Designing a minibinder against a Streptomyces nucleic acid-binding protein

An arginine projects from one of the target's helices, offering both a positive charge and a long hydrocarbon stem for packing. The target is a nucleic acid-binding protein from Streptomyces, possibly a single domain of it, and the binder is a helical miniprotein of 86 residues.

Target sequence: MSTDFPDDLVQLQRDLHATTADLKAFLDQHPGSPEPTDGWTDRPGEGYWRDRQREPSPGWSDDDKAREQELRQQLLDLIDQVHTHPYWESLTGPDLVKARMKLKHVDDEPDEG

Starting binder: SEEEEVKKVIIKVMKNNKILRDLFPDFVEPTLIFLIDIVLYYIEKIQGDEVRDLSAKRLEKLTAEALLLYANGPDSEFKKVIKENQ

Predicted structure:
């Protein structure tokens, strides 16, 4: 009816959300950078969310770097599949924009905020 | 500045990427300022990297990724930047 997305398109969007969550969980478990860095303490205090210092990072194992790359590639592949889905060919202008936003939020029912 | 470098890269990737142009059809100056913050947030807070440490090629790749993920992914990835946008 008002949300008549094809089942395969909805599944792609849900897979995109799940892979995003997996990447975020992976990154939360691997603080620092994939490559070794010395860190820094002298960034000018510009930007409300930006760190003013950063600890040195020893880098990640090859397995962890490969895993991040796999998750990142899965995300990019899913975004491409969502964008190139034939469903969008039936929509133009403001209707297309509204439909993309609606699909993006398909799993936001617990908290709209 | 890092902001000016990111600005140039956003313009470049928008020019070269049809998917991004389709996702951002009303690309104007105030939107560009917001997208710079999205890209910096992605690089620094999500990826744990720094613009000054990136090759030009990697900066382009991460810039495109940030914009694609912002447009297609859940808002929770960028909620802080979205809510605090000036």
């Amino acid at each position: 009816m008002s949300t008549d997305f094809p089942d395969d398109l909805v599944q792609l969007q849900r897979d995109l959300h799940a892979t995003t969550a997996d990447l975020k969980a992976f990154l939360d478990q691997h603080p620092g950078s994939p490559e070794p860095t010395d860190g820094w303490t002298d960034r000018p205090g510009e930007g409300y969310w930006r760190d003013r210092q950063r600890e040195p990072s020893p880098g990640w194992s090859d397995d962890d770097k490969a895993r991040e790359q796999e998750l990142r590639q899965q995300l990019l592949d899913l975004i491409d599949q969502v964008h190139t889905h034939p469903y969008w060919e039936s929509l133009t202008g403001p209707d297309l924009v509204k439909a993309r936003m609606k699909l993006k939020h398909v799993d936001d029912e617990p908290d709209e905020g | 500045s890092e902001e000016e470098e990111v600005k140039k890269v956003i313009i470049k990737v928008m020019k070269n990427n049809k998917i991004l142009r389709d996702l951002f059809p009303d690309f104007v100056e105030p939107t560009l300022i917001f997208l710079i913050d999205i890209v910096l947030y992605y690089i620094e807070k999500i990826q744990g990297d720094e613009v000054r440490d990136l090759s030009a090629k990697r900066l382009e790749k991460l810039t495109a990724e940030a914009l694609l993920l912002y447009a297609n992914g859940p808002d929770s990835e960028f909620k802080k930047v979205i809510k605090e946008n000036q």

That arginine is target Arg72. The site also includes a hydrophobic stretch of the same helix and a charged loop bearing target Trp40. All structures and effects on binding here are computed, not measured, and may be mistaken. Each step makes one or more swaps in the binder, working from the best design so far.

Step 1. Lys61, which sits in binder helix 4 without a lasting target contact, changes to Met. The result outperforms the start in silico by a wide margin and is kept. Met61 lies against target Arg72 and the binder shifts, bringing its Asp49 to target Arg54 and its Asp53 to target Trp40. A neutral chain probably suits the arginine's stem better than another positive charge does.

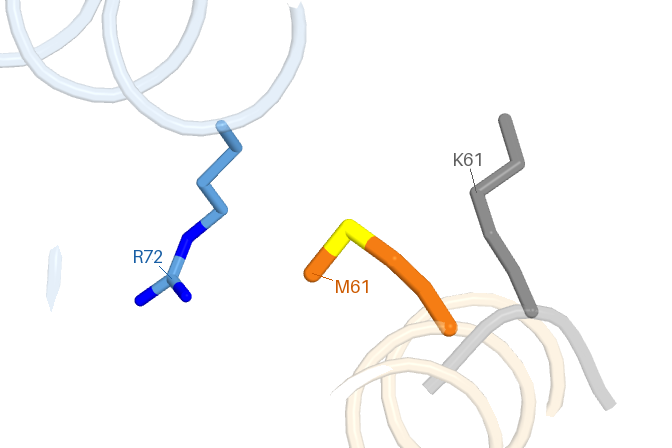
Lys61 to Met beside target Arg72, with the old side chain gray, the new one orange and the target's residues blue. Dashes in these pictures mark polar contacts in a single prediction; the description keeps to bonds found in a majority of the models.

Step 2. Leu40 to Arg comes with Glu65 to Lys. Leu40, in helix 3, has no regular partner, while Glu65, in helix 4, forms a salt bridge with target Arg72 and touches target Leu75. The pair is expected to hurt badly, and no reliable bound arrangement emerges. Charge reversal beside the arginine is a likely cause, though the swaps are not separated.

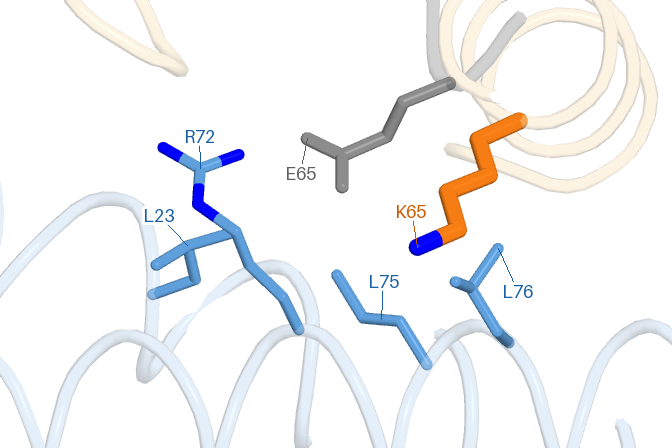
Glu65 to Lys, with target Leu23, Arg72, Leu75 and Leu76.

Step 3. Leu23 to Ala trims a helix 2 side chain that rests on target Arg100. The prediction is essentially unchanged, and Leu stays. Ala23 loses the contact, which suggests that it contributes little.

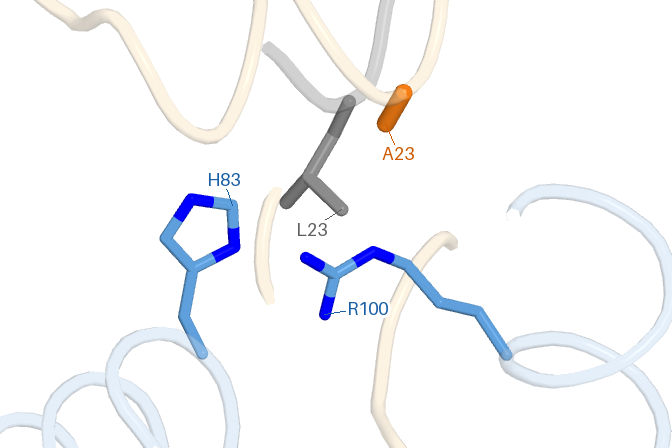
Leu23 to Ala, with target His83 and Arg100.

Step 4. Glu2 to Gln and Asp53 to Ser each remove a charge. Glu2, in helix 1, pairs with target Arg52; Asp53, in the loop after helix 3, pairs with target Arg54 and hydrogen-bonds to target Trp40. This design underperforms in silico. Neither new residue holds on to the target, and either loss could be responsible.

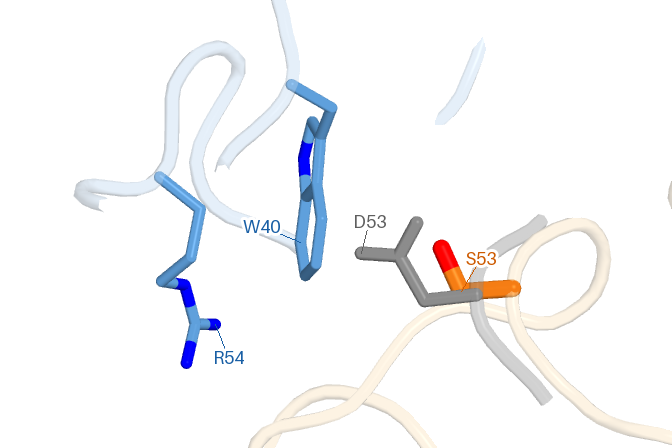
Asp53 to Ser, with target Trp40 and Arg54.

Step 5. Binder Arg52, a loop residue lying on target Trp40 and salt-bridged to target Asp42, becomes Tyr. The swap is expected to hurt. Tyr52 finds no stable partner, and binder Asp49 and Asp53 lose contacts too, so the arginine probably helps position the whole loop.

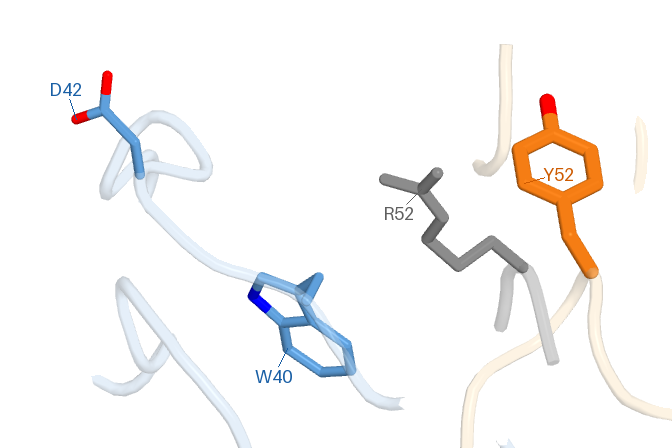
Binder Arg52 to Tyr, with target Trp40 and Asp42.

Step 6. Asn72 to Trp enlarges a helix 4 residue that has a backbone hydrogen bond with target Gln13. The two designs perform alike in silico, so the swap is not kept. Trp72 retains that bond and reaches target Val82, His83, Trp88 and Arg100. The contacts do not explain why this added packing brings no gain.

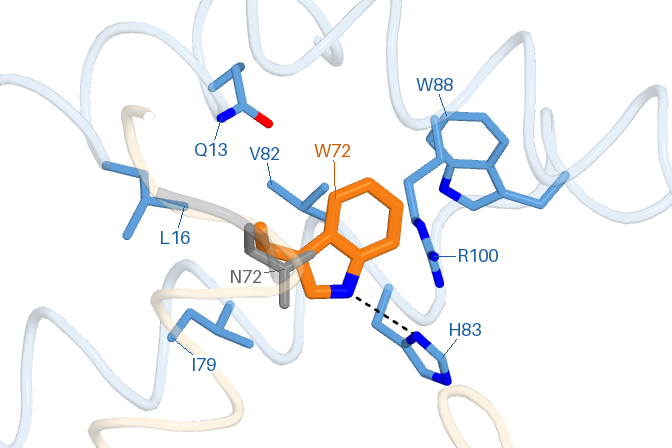
Asn72 to Trp, with target Gln13, Leu16, Ile79, Val82, His83, Trp88 and Arg100.

Step 7. The same Asn72, with its backbone bond to target Gln13, changes to Val. This is expected to help and is carried forward. Val72 preserves the bond and nestles against target Ile79 and Val82. A compact hydrophobic group seems to fit this patch better than polar Asn or bulky Trp.

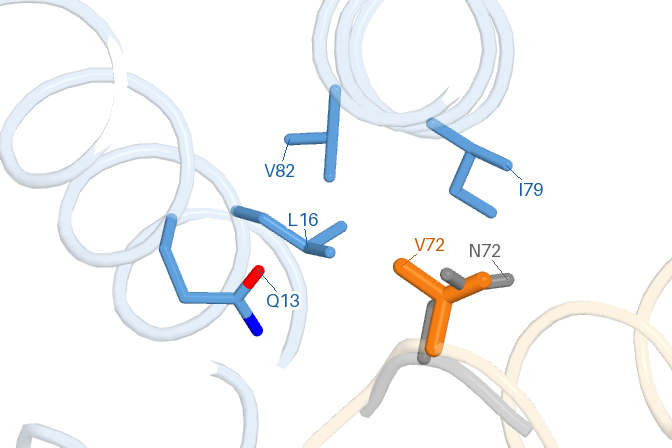
Asn72 to Val, with target Gln13, Leu16, Ile79 and Val82.

Step 8. In the binder loop, Asp49 to Leu joins Arg52 to Tyr. Asp49 pairs with target Arg54, and Arg52 meets target Trp40 and Asp42. The combination underperforms severely in silico. Leu49 touches target Ser33, while Tyr52 only grazes target Arg43. Tyr alone costs less in step 5, hinting that losing the Asp49 salt bridge adds harm.

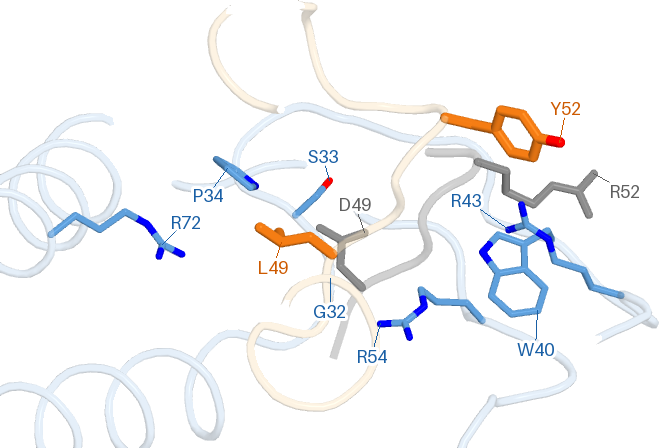
Asp49 to Leu and Arg52 to Tyr, with target residues including Ser33, Trp40, Arg43 and Arg54.

Step 9. Asp53 to Gln alters the loop residue that bonds to target Trp40 and Arg54. It underperforms the best design so far in silico. Gln53 turns instead to target Thr37 and Asp38, and binder Asp49 also loses its salt bridge. Either the extra length or the missing charge could be at fault.

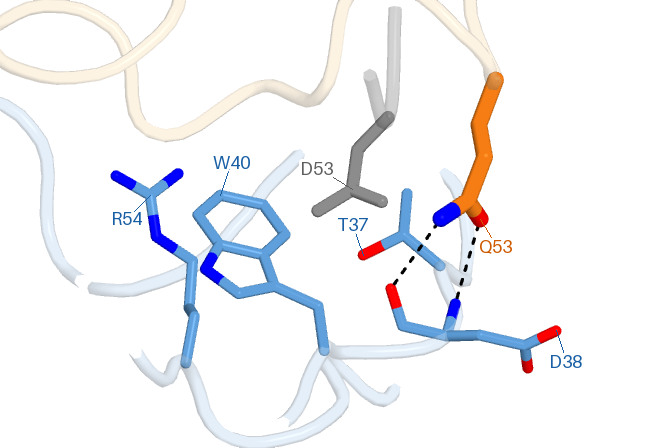
Asp53 to Gln, with target Thr37, Asp38, Trp40 and Arg54.

Step 10. Asp53 to Asn keeps the size of this partner of target Trp40 and Arg54 but removes its charge. The change is expected to hurt. Asn53 leaves both for target Thr37. Since even this close mimic falls short, the negative charge is probably what matters.

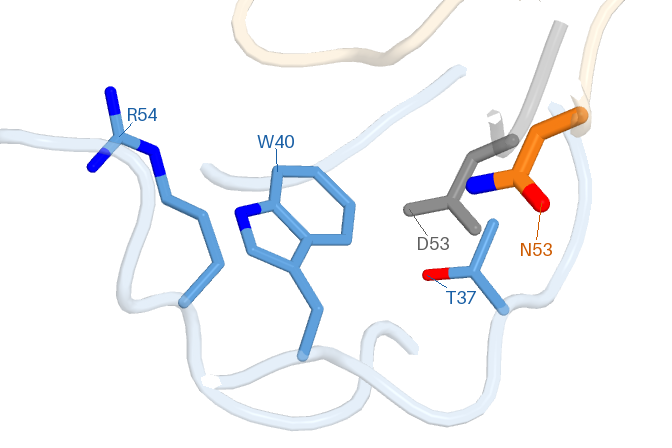
Asp53 to Asn, with target Thr37, Trp40 and Arg54.

Step 11. Gln47 to Asn comes with Glu77 to Leu. Gln47, in helix 3, hydrogen-bonds to target Arg72, and Glu77, in helix 5, leans on target Thr20. Together the swaps outperform the best design so far in silico, and both are kept. Asn47 holds the bond and adds packing with target Leu27, while Leu77 stays on target Thr20. Better packing at either place could account for the gain.

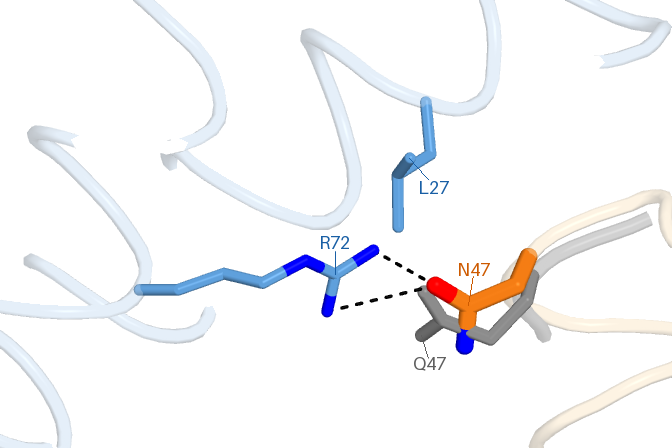
Gln47 to Asn, with target Leu27 and Arg72.

Step 12. Glu2 to Ser and Glu65 to Lys replace the acids paired with target Arg52 and Arg72, respectively. The design is expected to suffer greatly, and it cannot be placed on the target with any certainty. Lys65 is shared with step 2, making it the main suspect, although it is not tested alone.

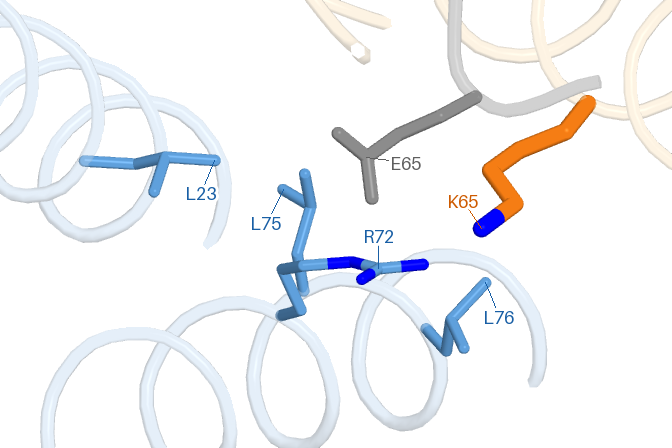
Glu65 to Lys, shown among target Leu23, Arg72, Leu75 and Leu76.

Step 13. Leu69 to Phe accompanies Pro74 to Ala. Leu69, in helix 4, touches target Leu75, and Pro74, in the following loop, lies against target His17 and Thr20. In silico, the pair underperforms by a long way. Phe69 additionally reaches target Ile79, while Ala74 loses target His17. This step cannot divide the blame.

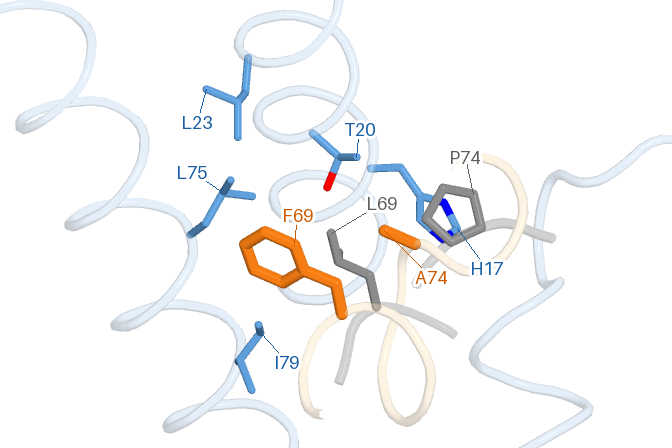
Leu69 to Phe and Pro74 to Ala, with target His17, Thr20, Leu23, Leu75 and Ile79.

Step 14. Glu65 to Tyr puts a neutral ring where the acid meets target Arg72 and Leu75. It is expected to hurt substantially. Tyr65 lies against target Arg72 and Leu76 but forms no salt bridge, so packing apparently cannot stand in for charge here.

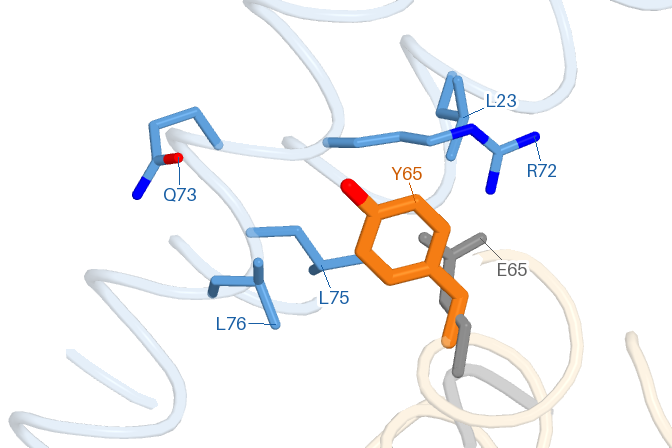
Glu65 to Tyr, with target Leu23, Arg72, Gln73, Leu75 and Leu76.

Step 15. Leu69, the neighbor of target Leu75, changes to Phe on its own. The design underperforms heavily in silico, so this swap could suffice to explain step 13. Phe69 touches target Thr20, Leu75 and Ile79, but binder Glu65 and Ile19 each lose some packing. The ring may be too large, displacing other parts of the interface.

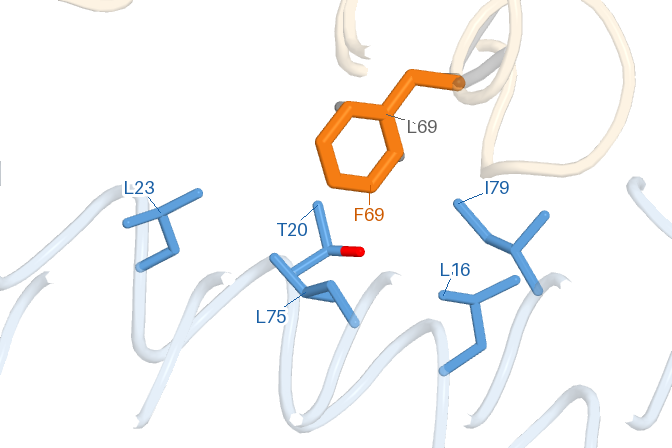
Leu69 to Phe, with target Leu16, Thr20, Leu23, Leu75 and Ile79.

Step 16. Glu65 to Asp shortens the acid that contacts target Arg72 and Leu75. No real difference is predicted, and Glu stays. Asp65 gives up the packing but keeps the salt bridge. Taken with the Lys and Tyr results, this points to charge as the main requirement.

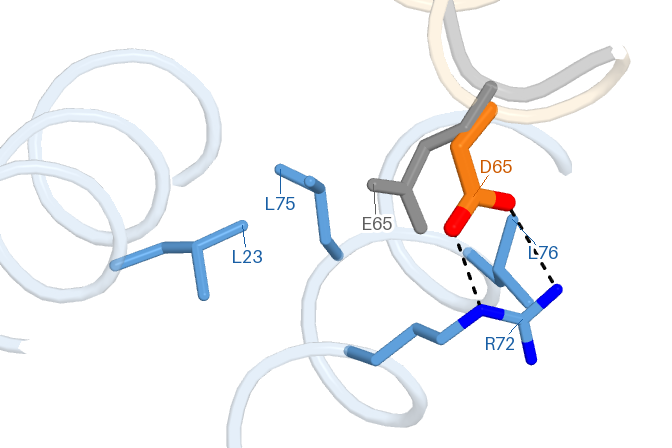
Glu65 to Asp, with target Leu23, Arg72, Leu75 and Leu76.

Step 17. Ile19 to Trp enlarges a helix 2 residue resting on target Asp80 and His83. This swap is expected to hurt. Trp19 has the same partners, but binder Asp22 loses its hydrogen bond and packing with target His83, perhaps crowded out by the ring.

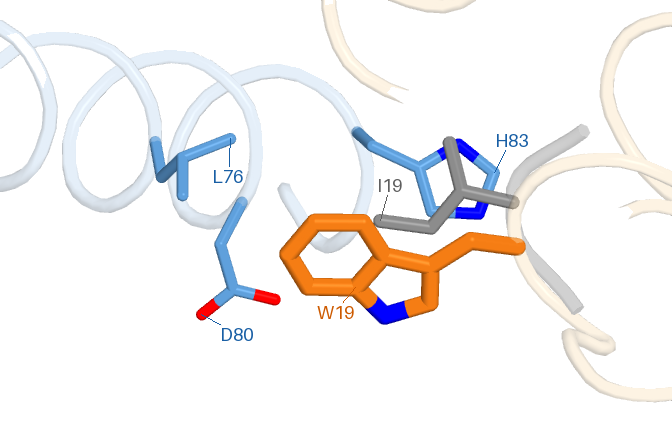
Ile19 to Trp, with target Leu76, Asp80 and His83.

Step 18. Asp75 to Asn neutralizes a helix 5 residue that pairs with target Lys104, hydrogen-bonds to target His105 and sits near target Asp108. It comes out about level in silico and is not adopted. Asn75 hydrogen-bonds to both the lysine and the histidine. Relief of repulsion from the nearby acid may offset the lost salt bridge.

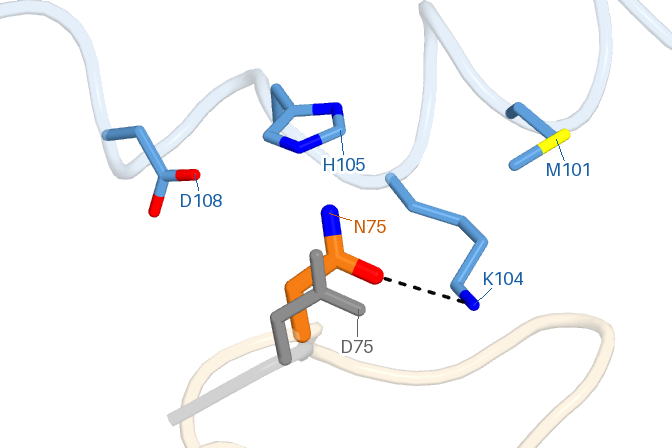
Asp75 to Asn, with target Met101, Lys104, His105 and Asp108.

The best design overall is that of step 11, carrying Gln47 to Asn, Lys61 to Met, Asn72 to Val and Glu77 to Leu. It far outperforms the start in silico, and its interface is predicted with confidence.

Final binder: SEEEEVKKVIIKVMKNNKILRDLFPDFVEPTLIFLIDIVLYYIEKINGDEVRDLSAKRLEMLTAEALLLYAVGPDSLFKKVIKENQ

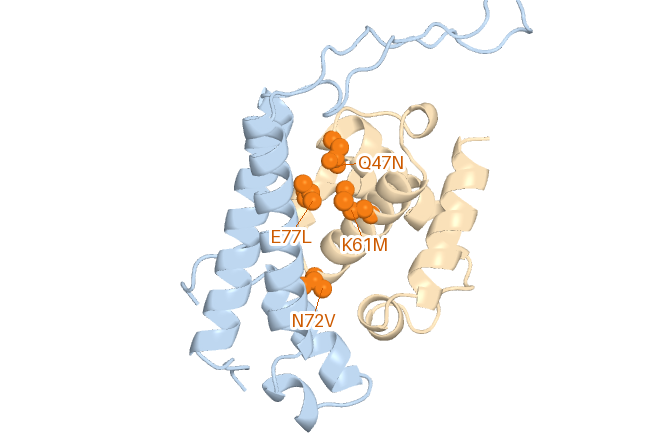
The final complex, with the target pale blue, the binder pale orange and the side chains that differ from the start as orange spheres.

The predictions favor a binder that surrounds target Arg72 with an acid at position 65, either Glu or Asp, and a neutral packing chain such as Met at 61. Binder Asn47 and Leu77 are favored as a pair. Opposite target Trp40, Asp42 and Arg54, the predictions prefer a charged binder loop with Arg52, Asp53 and probably Asp49.

Along the target helix from Leu75 to His83, they favor aliphatic side chains of modest size: binder Leu69, Val72 and Ile19. Binder positions 23 and 75 tolerate Ala and Asn, respectively. The changes to avoid are losing the negative charge at binder position 53 or 65, and placing aromatic rings at 19, 52, 65 or 69.